User: The target is a fungal glycine cleavage system H protein: MVSRVRYELRSCYVSLAIAKKYTSDHEAVIFDDETNVGTVTITDYAQTSLGDVVFVELPQEGSEVEQGAMIGAVESVKAASDIFSPISGKVVSINEELAGQPSLLNKSPEDKGWLCKIELSNPSELDELMTAEQYKAHCES

The starting minibinder is: LIALLTQYRDNLEKFYDYLRDNELAKYSEEEWYSDPEGYRIYKRMERIMIRIGRFNLKIEKEKEKLRKLQ

Modelled complex:
Amino acid sequence: MVSRVRYELRSCYVSLAIAKKYTSDHEAVIFDDETNVGTVTITDYAQTSLGDVVFVELPQEGSEVEQGAMIGAVESVKAASDIFSPISGKVVSINEELAGQPSLLNKSPEDKGWLCKIELSNPSELDELMTAEQYKAHCES
Amino acid sequence: LIALLTQYRDNLEKFYDYLRDNELAKYSEEEWYSDPEGYRIYKRMERIMIRIGRFNLKIEKEKEKLRKLQ
């Protein structure tokens, strides 16, 4: 009998259960189930529709937010949009760079232009949000 | 916190001035009341002014908290 007891660690990106979920209001949340933290962004579709962003208001760090509540706002040269939280929880971090560089929402909406990080109080809320396929269909309708 | 709130308020004041001087100024006062686009710009400006006022209140509240810690 040949027993291989070698355990090979899988790479983080292979073993991670990272969920990216969407709202009909063009917000996205990237959930890290190891930390129970969701990173909230707008989508690339949203930044394209808004045009050049000139102002971003974010929630206060340490505040509690509920799913669907208004947590911020974006102003562009051609439009304004409110930001609604996709999830309930505590705001543990905000992207303060957006106060000085709101154009990050245009250049890197789903990465460097992240809005806030929320520690989820109710992870089951993620199941109510759209998958990437559902969101793509929403944008095409 | 006060510094960030002040930056938000100042950015909104600059944008309010931009809308007034570059977008709403395209209309005479009477024309924008009757034009849907002009009226929409005016309502954006009104909302921005209300938001500026709320930031001013938040800034004053935070300054008062600091005074009480002394």

What is the site like?

Expert: It takes in the target's strand residues F55 and E57, with V54 and V56 alongside, and a stretch from A73 to D82 that includes acidic E75 and the S76 to A79 loop. Helical E96, A99, G100 and P102 complete it. Every structure and binding effect here is computed by a predictive model, and none is measured.

User: The first round is Q7->T in the binder's first helix. The starting design has no reliable pose, so Q7 has no known contacts. Would this count as affinity maturation?

Expert: No, predicted affinity stays flat. With a shorter polar side chain the binder still finds no settled position, and the start remains the incumbent.

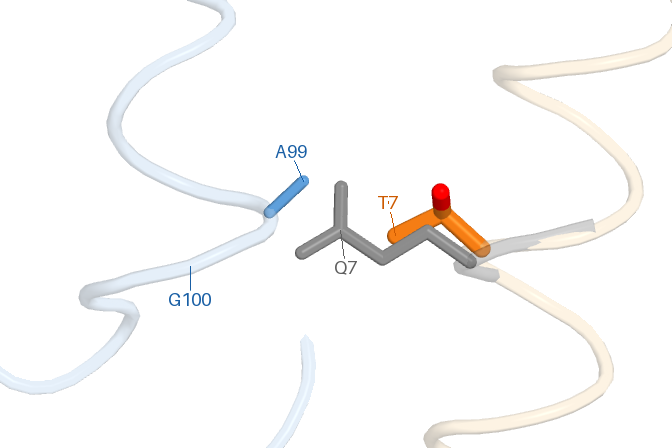
Q7->T near target A99 and G100, with the old side chain gray, the new one orange and target residues blue. These views use one predicted model apiece and draw its polar contacts as dashes; the description keeps to bonds found in a majority of the models.

User: Does L1->Y + F15->L, at the binder's tip and in its first helix, give better affinity than the incumbent? Again there are no contacts to go on.

Expert: No, predicted affinity is about equal. The pose stays uncertain, so we learn little about either position, and neither edit is kept.

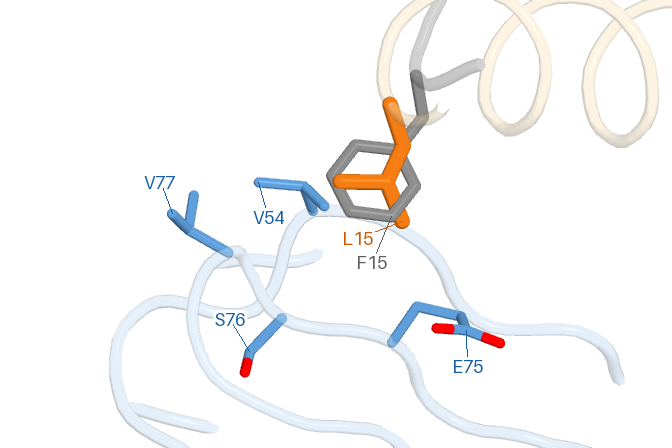
F15->L with target V54, E75, S76 and V77.

User: Can R44->Q + R54->K be regarded as beneficial? Both arginines sit in the still unplaced binder's third helix.

Expert: Yes, the pair is predicted to be beneficial and becomes the incumbent. A credible pose appears, with Q44 hydrogen bonding to target E75 and the backbone of S76, while K54 has no consistent partner. A compact, neutral amide may suit that loop, though the two edits are not tested apart.

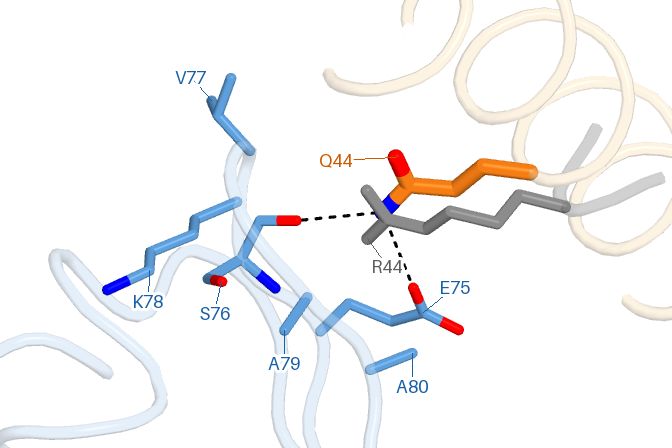
R44->Q with target E75 and the S76 to A79 loop.

User: Binder R51, in the third helix, forms salt bridges with target E57 and E75. Is the R51->K variant a weaker or stronger partner?

Expert: Stronger, the prediction suggests, and it is carried forward. K51 keeps only the bridge to E57. Lysine preserves the positive charge beside this acidic patch, but the contacts don't explain why giving up a bridge helps.

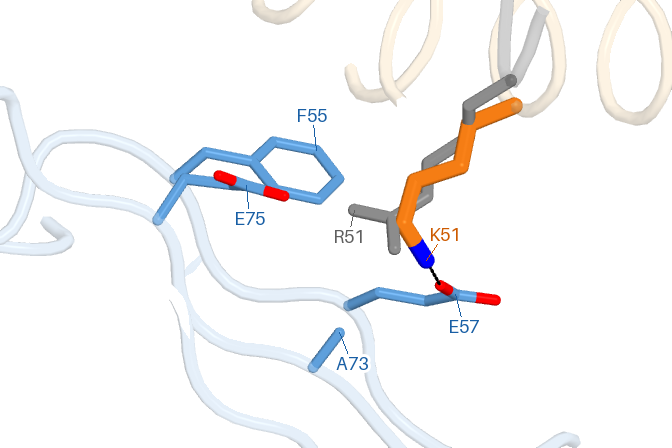
R51->K with target F55, E57 and E75.

User: Binder Y8 rests against target F55, and the binder's own F55 against target E57. Would Y8->Q + F55->Y mature affinity?

Expert: Yes, predicted affinity matures, and both edits stay. Q8 lies against target F55 and A99 and hydrogen bonds to the backbone of V56, while Y55 only grazes target F55 and E57. Glutamine can pair with exposed strand backbone, a plausible source of the gain, although Y55 may contribute.

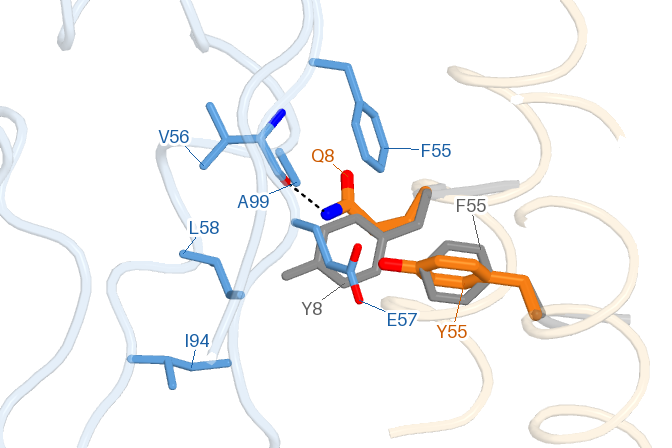
Y8->Q + F55->Y with target F55, V56, E57 and A99.

User: Binder L12 packs against target F55, I48 brushes target E75, and K58 has no regular contact. Does L12->I + I48->M + K58->R beat the incumbent's affinity?

Expert: No, predicted affinity is far poorer, and the binder loses its defined pose. Isoleucine branches close to the backbone and may fit target F55 less well than leucine, but any of the three edits could be responsible. All are dropped.

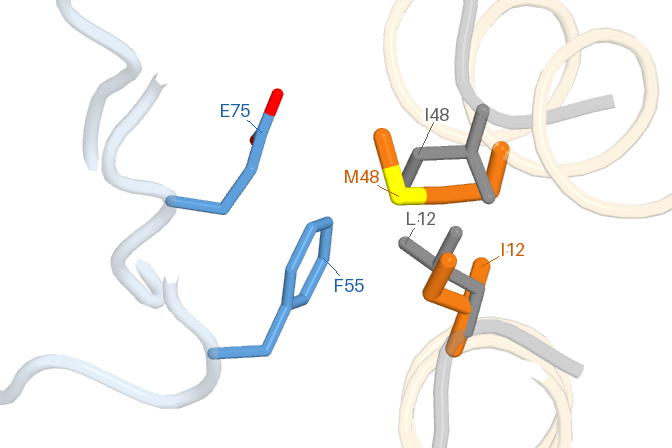
L12->I and I48->M with target F55 and E75.

User: In the binder's third helix, R40 hydrogen bonds to the backbone of target V77 and K78, Q44 to E75 and the S76 backbone, and R47 forms a salt bridge with E75. Is R40->I + Q44->K + R47->M beneficial?

Expert: No, it is predicted to be highly detrimental, so the incumbent stands. K44 bridges to target E75, bonds to the S76 and A79 backbone and touches V77. However, I40 and M47 find no lasting partners, and binder F15 comes away from E75. Hydrophobic side chains cannot replace the arginines' polar bonds, which probably outweighs what K44 offers.

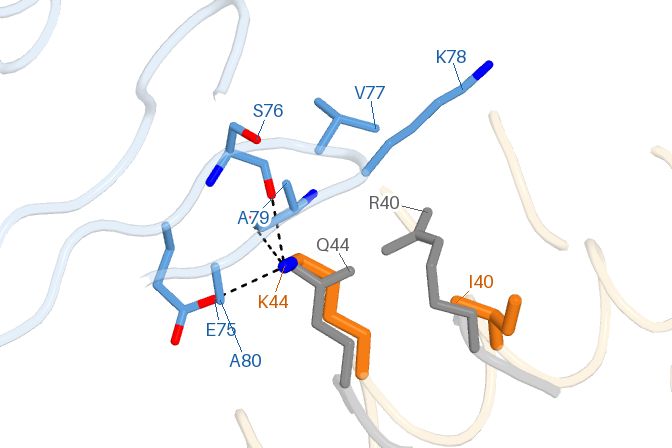
R40->I and Q44->K with target E75, S76, V77, K78 and A79.

User: In the first helix, binder N11 hydrogen bonds to the backbone of target A99, and F15 lies on target V54, E75 and V77. Binder D10 and K14 make no steady contact. Is D10->N + N11->F + K14->E + F15->L a weaker or stronger partner?

Expert: Stronger, as modelled, and all four edits join the incumbent. F11 covers target G100 and P102, L15 sits on V54, S76 and V77, and N10 and E14 stay unengaged. Binder L4 now reaches target A99, while Q7 moves from A99 to G100, touching it and bonding to its backbone. Glycine and proline offer a surface that a flat ring may cover well, though the credit belongs to the set.

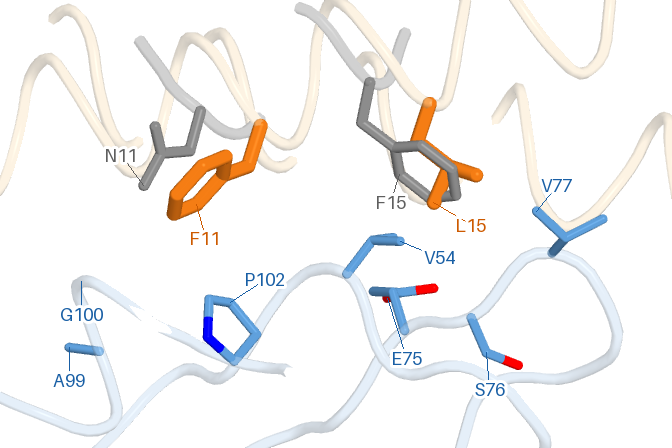
N11->F and F15->L with target V54, S76, V77, G100 and P102.

User: So binder Q7 now both touches and hydrogen bonds to target G100. Would Q7->L be an affinity-maturing edit?

Expert: No, computed affinity stays level, and Q7 is retained. Leucine still lies on G100 but cannot make the hydrogen bond, and binder K51 loses a contact with target F55. That hydrogen bond seems dispensable when packing remains.

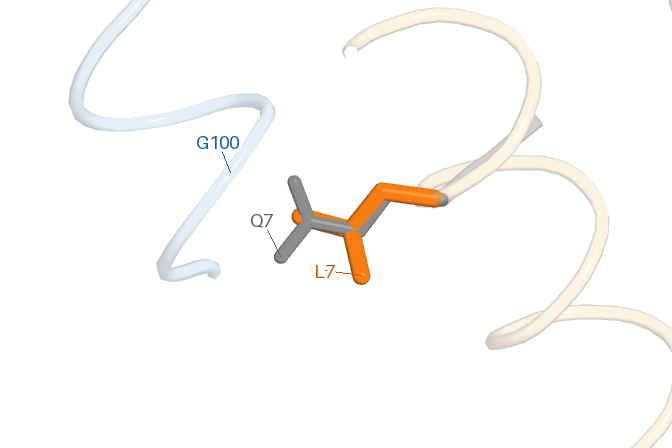
Q7->L with target G100.

User: Neither binder E23, in the first helix, nor L66, in the third, holds a contact with the target. Does E23->L + L66->A improve on the incumbent's affinity?

Expert: Yes, predicted affinity is better, and both are adopted. Neither new residue engages the target steadily. Elsewhere, binder R40 gains packing on target K78 and Q44 on A80, while binder Q7 loses its packing on G100 and K51 on F55. The effect may be an indirect shift in how the helices sit.

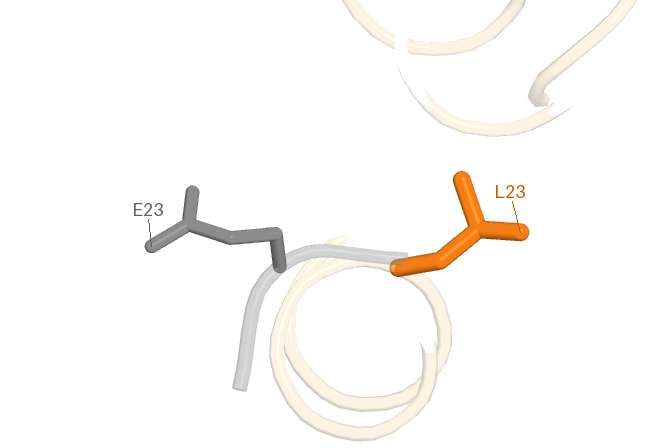
E23->L, with the old binder laid onto the new pose and no target residue close enough to draw.

User: Binder F11 currently contacts target F55, G100 and P102, and L15 contacts V54 and V77. Can F11->I + L15->M be called beneficial?

Expert: No, the prediction is strongly detrimental, and both are discarded. I11 merely skims target V54 and F55, M15 lies on V54, E75 and S76, and binder Q7 loses its bond to G100. Isoleucine probably lacks the reach to cover G100 and P102, though M15 may share the blame.

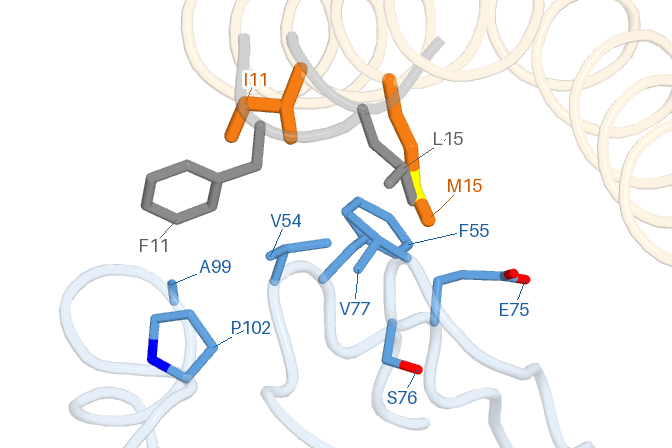
F11->I + L15->M with target V54, F55, E75, S76 and P102.

User: Binder L5 and A25, in the first helix, and L69, in the third, all lack stable target contacts. Is L5->Y + A25->P + L69->A a weaker or stronger partner?

Expert: It is predicted to be stronger and becomes the incumbent. The new residues also stay off the target, but binder Q7 regains packing on target G100, L15 on S76, and R40 bonds to the V77 backbone again. Proline might reshape the end of the first helix, but the contacts leave the cause open.

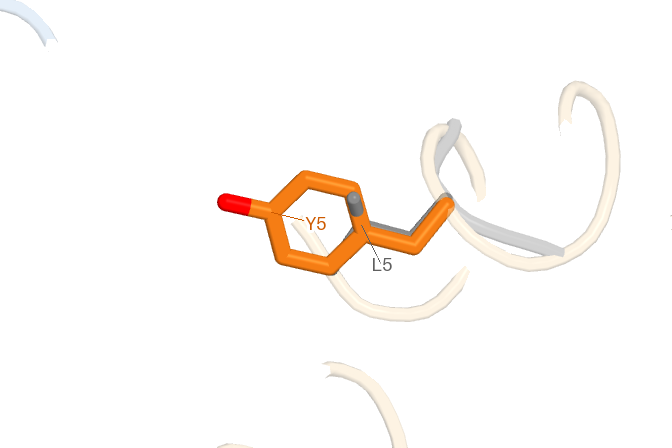
L5->Y, with no target residue close enough to draw.

User: Binder L12 still leans on target F55, and L23 only just reaches target V77. Would L12->E + L23->M mature affinity?

Expert: No, predicted affinity erodes sharply, and no dependable pose remains, so the incumbent holds. A carboxylate is a poor match for an aromatic face. Both variants that replace L12 lose the pose, suggesting leucine's shape and hydrophobicity matter, although each carries other edits.

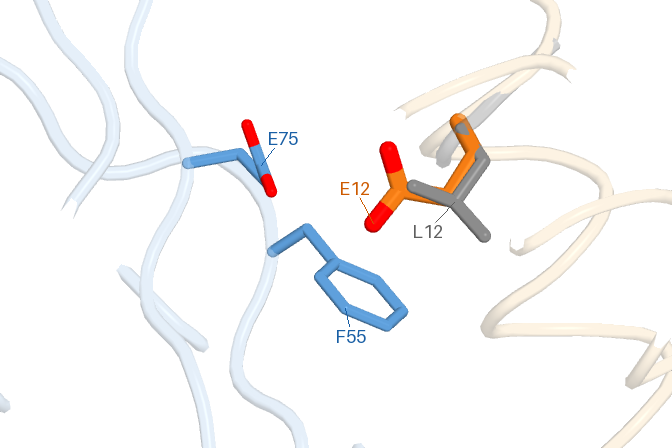
L12->E with target F55 and E75, the variant laid onto the earlier design's pose.

User: Binder F11 lies over target G100 and P102, and binder Y55 against target F55. Does F11->Y + Y55->R give better affinity than the incumbent?

Expert: No, much poorer affinity is expected, and neither is kept. R55 gains a salt bridge to target E57, but Y11 makes only glancing contact with F55 and A99. Binder L4 loses target E96 and A99, and Q7 its bond to G100. The added hydroxyl may unseat the first helix, though R55 could also be costly.

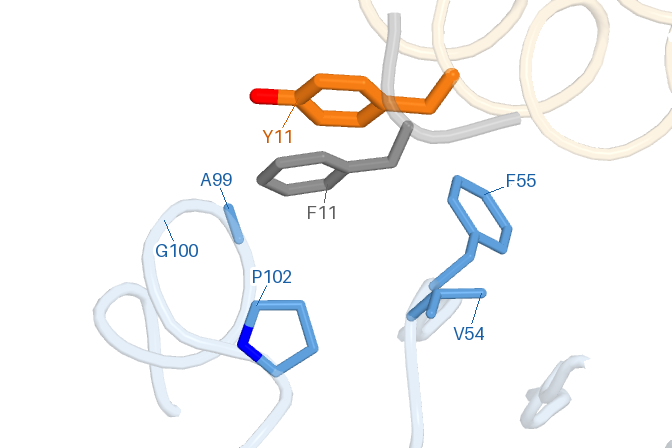
F11->Y with target F55, A99, G100 and P102.

User: With binder F11 on that same patch and L15 on target V54, S76 and V77, is F11->M + L15->H beneficial?

Expert: No, it is modelled as very detrimental and is set aside. M11 still covers target G100 and P102, while H15 touches V54 and bonds to the S76 backbone but leaves V77. Binder L4 loses A99, and Q7 loses G100 entirely. Reaching the patch is apparently not enough: methionine may brace the helix less well than a ring, or polar histidine may suit the valines poorly.

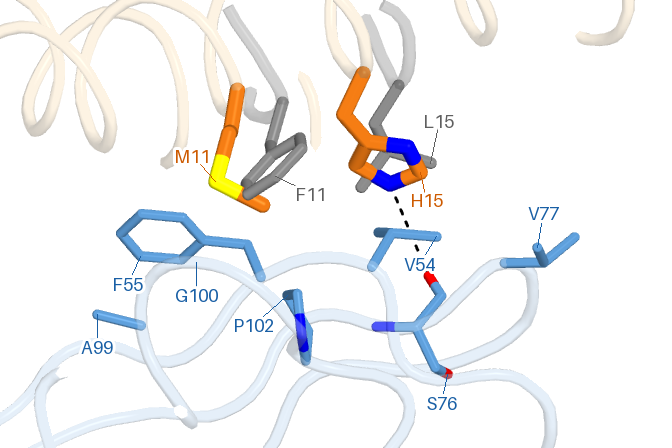
F11->M + L15->H with target V54, S76, V77, G100 and P102.

User: Binder K51 pairs with target E57, and F11 remains on G100 and P102. Is F11->I + K51->L a weaker or stronger partner?

Expert: Far weaker, by prediction, so the incumbent is unchanged. I11 again hardly reaches target V54 and F55. L51 packs against F55, E57 and E75 with no salt bridge. Binder R47 gains a bond to the target's S81 backbone, but L4 loses E96 and Q7 loses G100. Both I11 variants fare badly, pointing to position 11, though the lost charge may add to the damage.

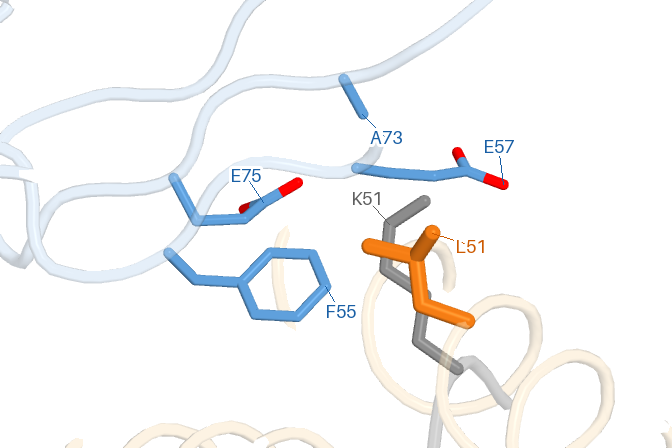
K51->L with target F55, E57 and E75.

User: Which design is best overall?

Expert: The incumbent formed by L5->Y + A25->P + L69->A, with a confidently modelled interface and far better predicted binding than the start: LIALYTQQRNFLEELYDYLRDNLLPKYSEEEWYSDPEGYRIYKQMERIMIKIGKYNLKIEKEKEKARKAQ

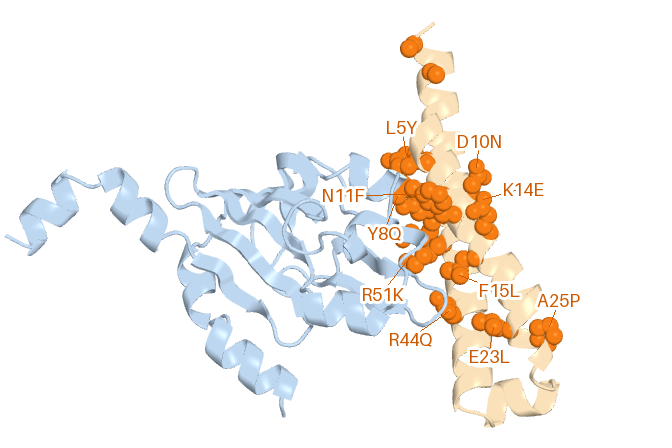
The whole final complex, with the target pale blue, the binder pale orange and side chains that differ from the start as orange spheres.

User: What does this target want from a binder?

Expert: The predictions favor one largely hydrophobic helix face beside one polar, positive face. In the binder's first helix, that means phenylalanine at 11 over target G100 and P102, leucine at 12 on F55, and leucine at 15 on V54, S76 and V77. Binder L4 and Y18 extend the packing, Q8 bonds to the target's V56 backbone, and position 7 accepts glutamine or leucine.

In the third helix, they favor hydrogen bond donors, R40 and Q44, at the target's S76 to A79 loop. Positive side chains meet the target's acids: R47 pairs with E75 and D82, and K51 and K54 with E57, with lysine preferred to arginine at 51. Binder Y55 adds packing on target F55.

They disfavor replacing binder F11 or L12, even with similar residues, and swapping the charges at 40, 47 or 51 for hydrophobic side chains, though all those lessons come from combined edits.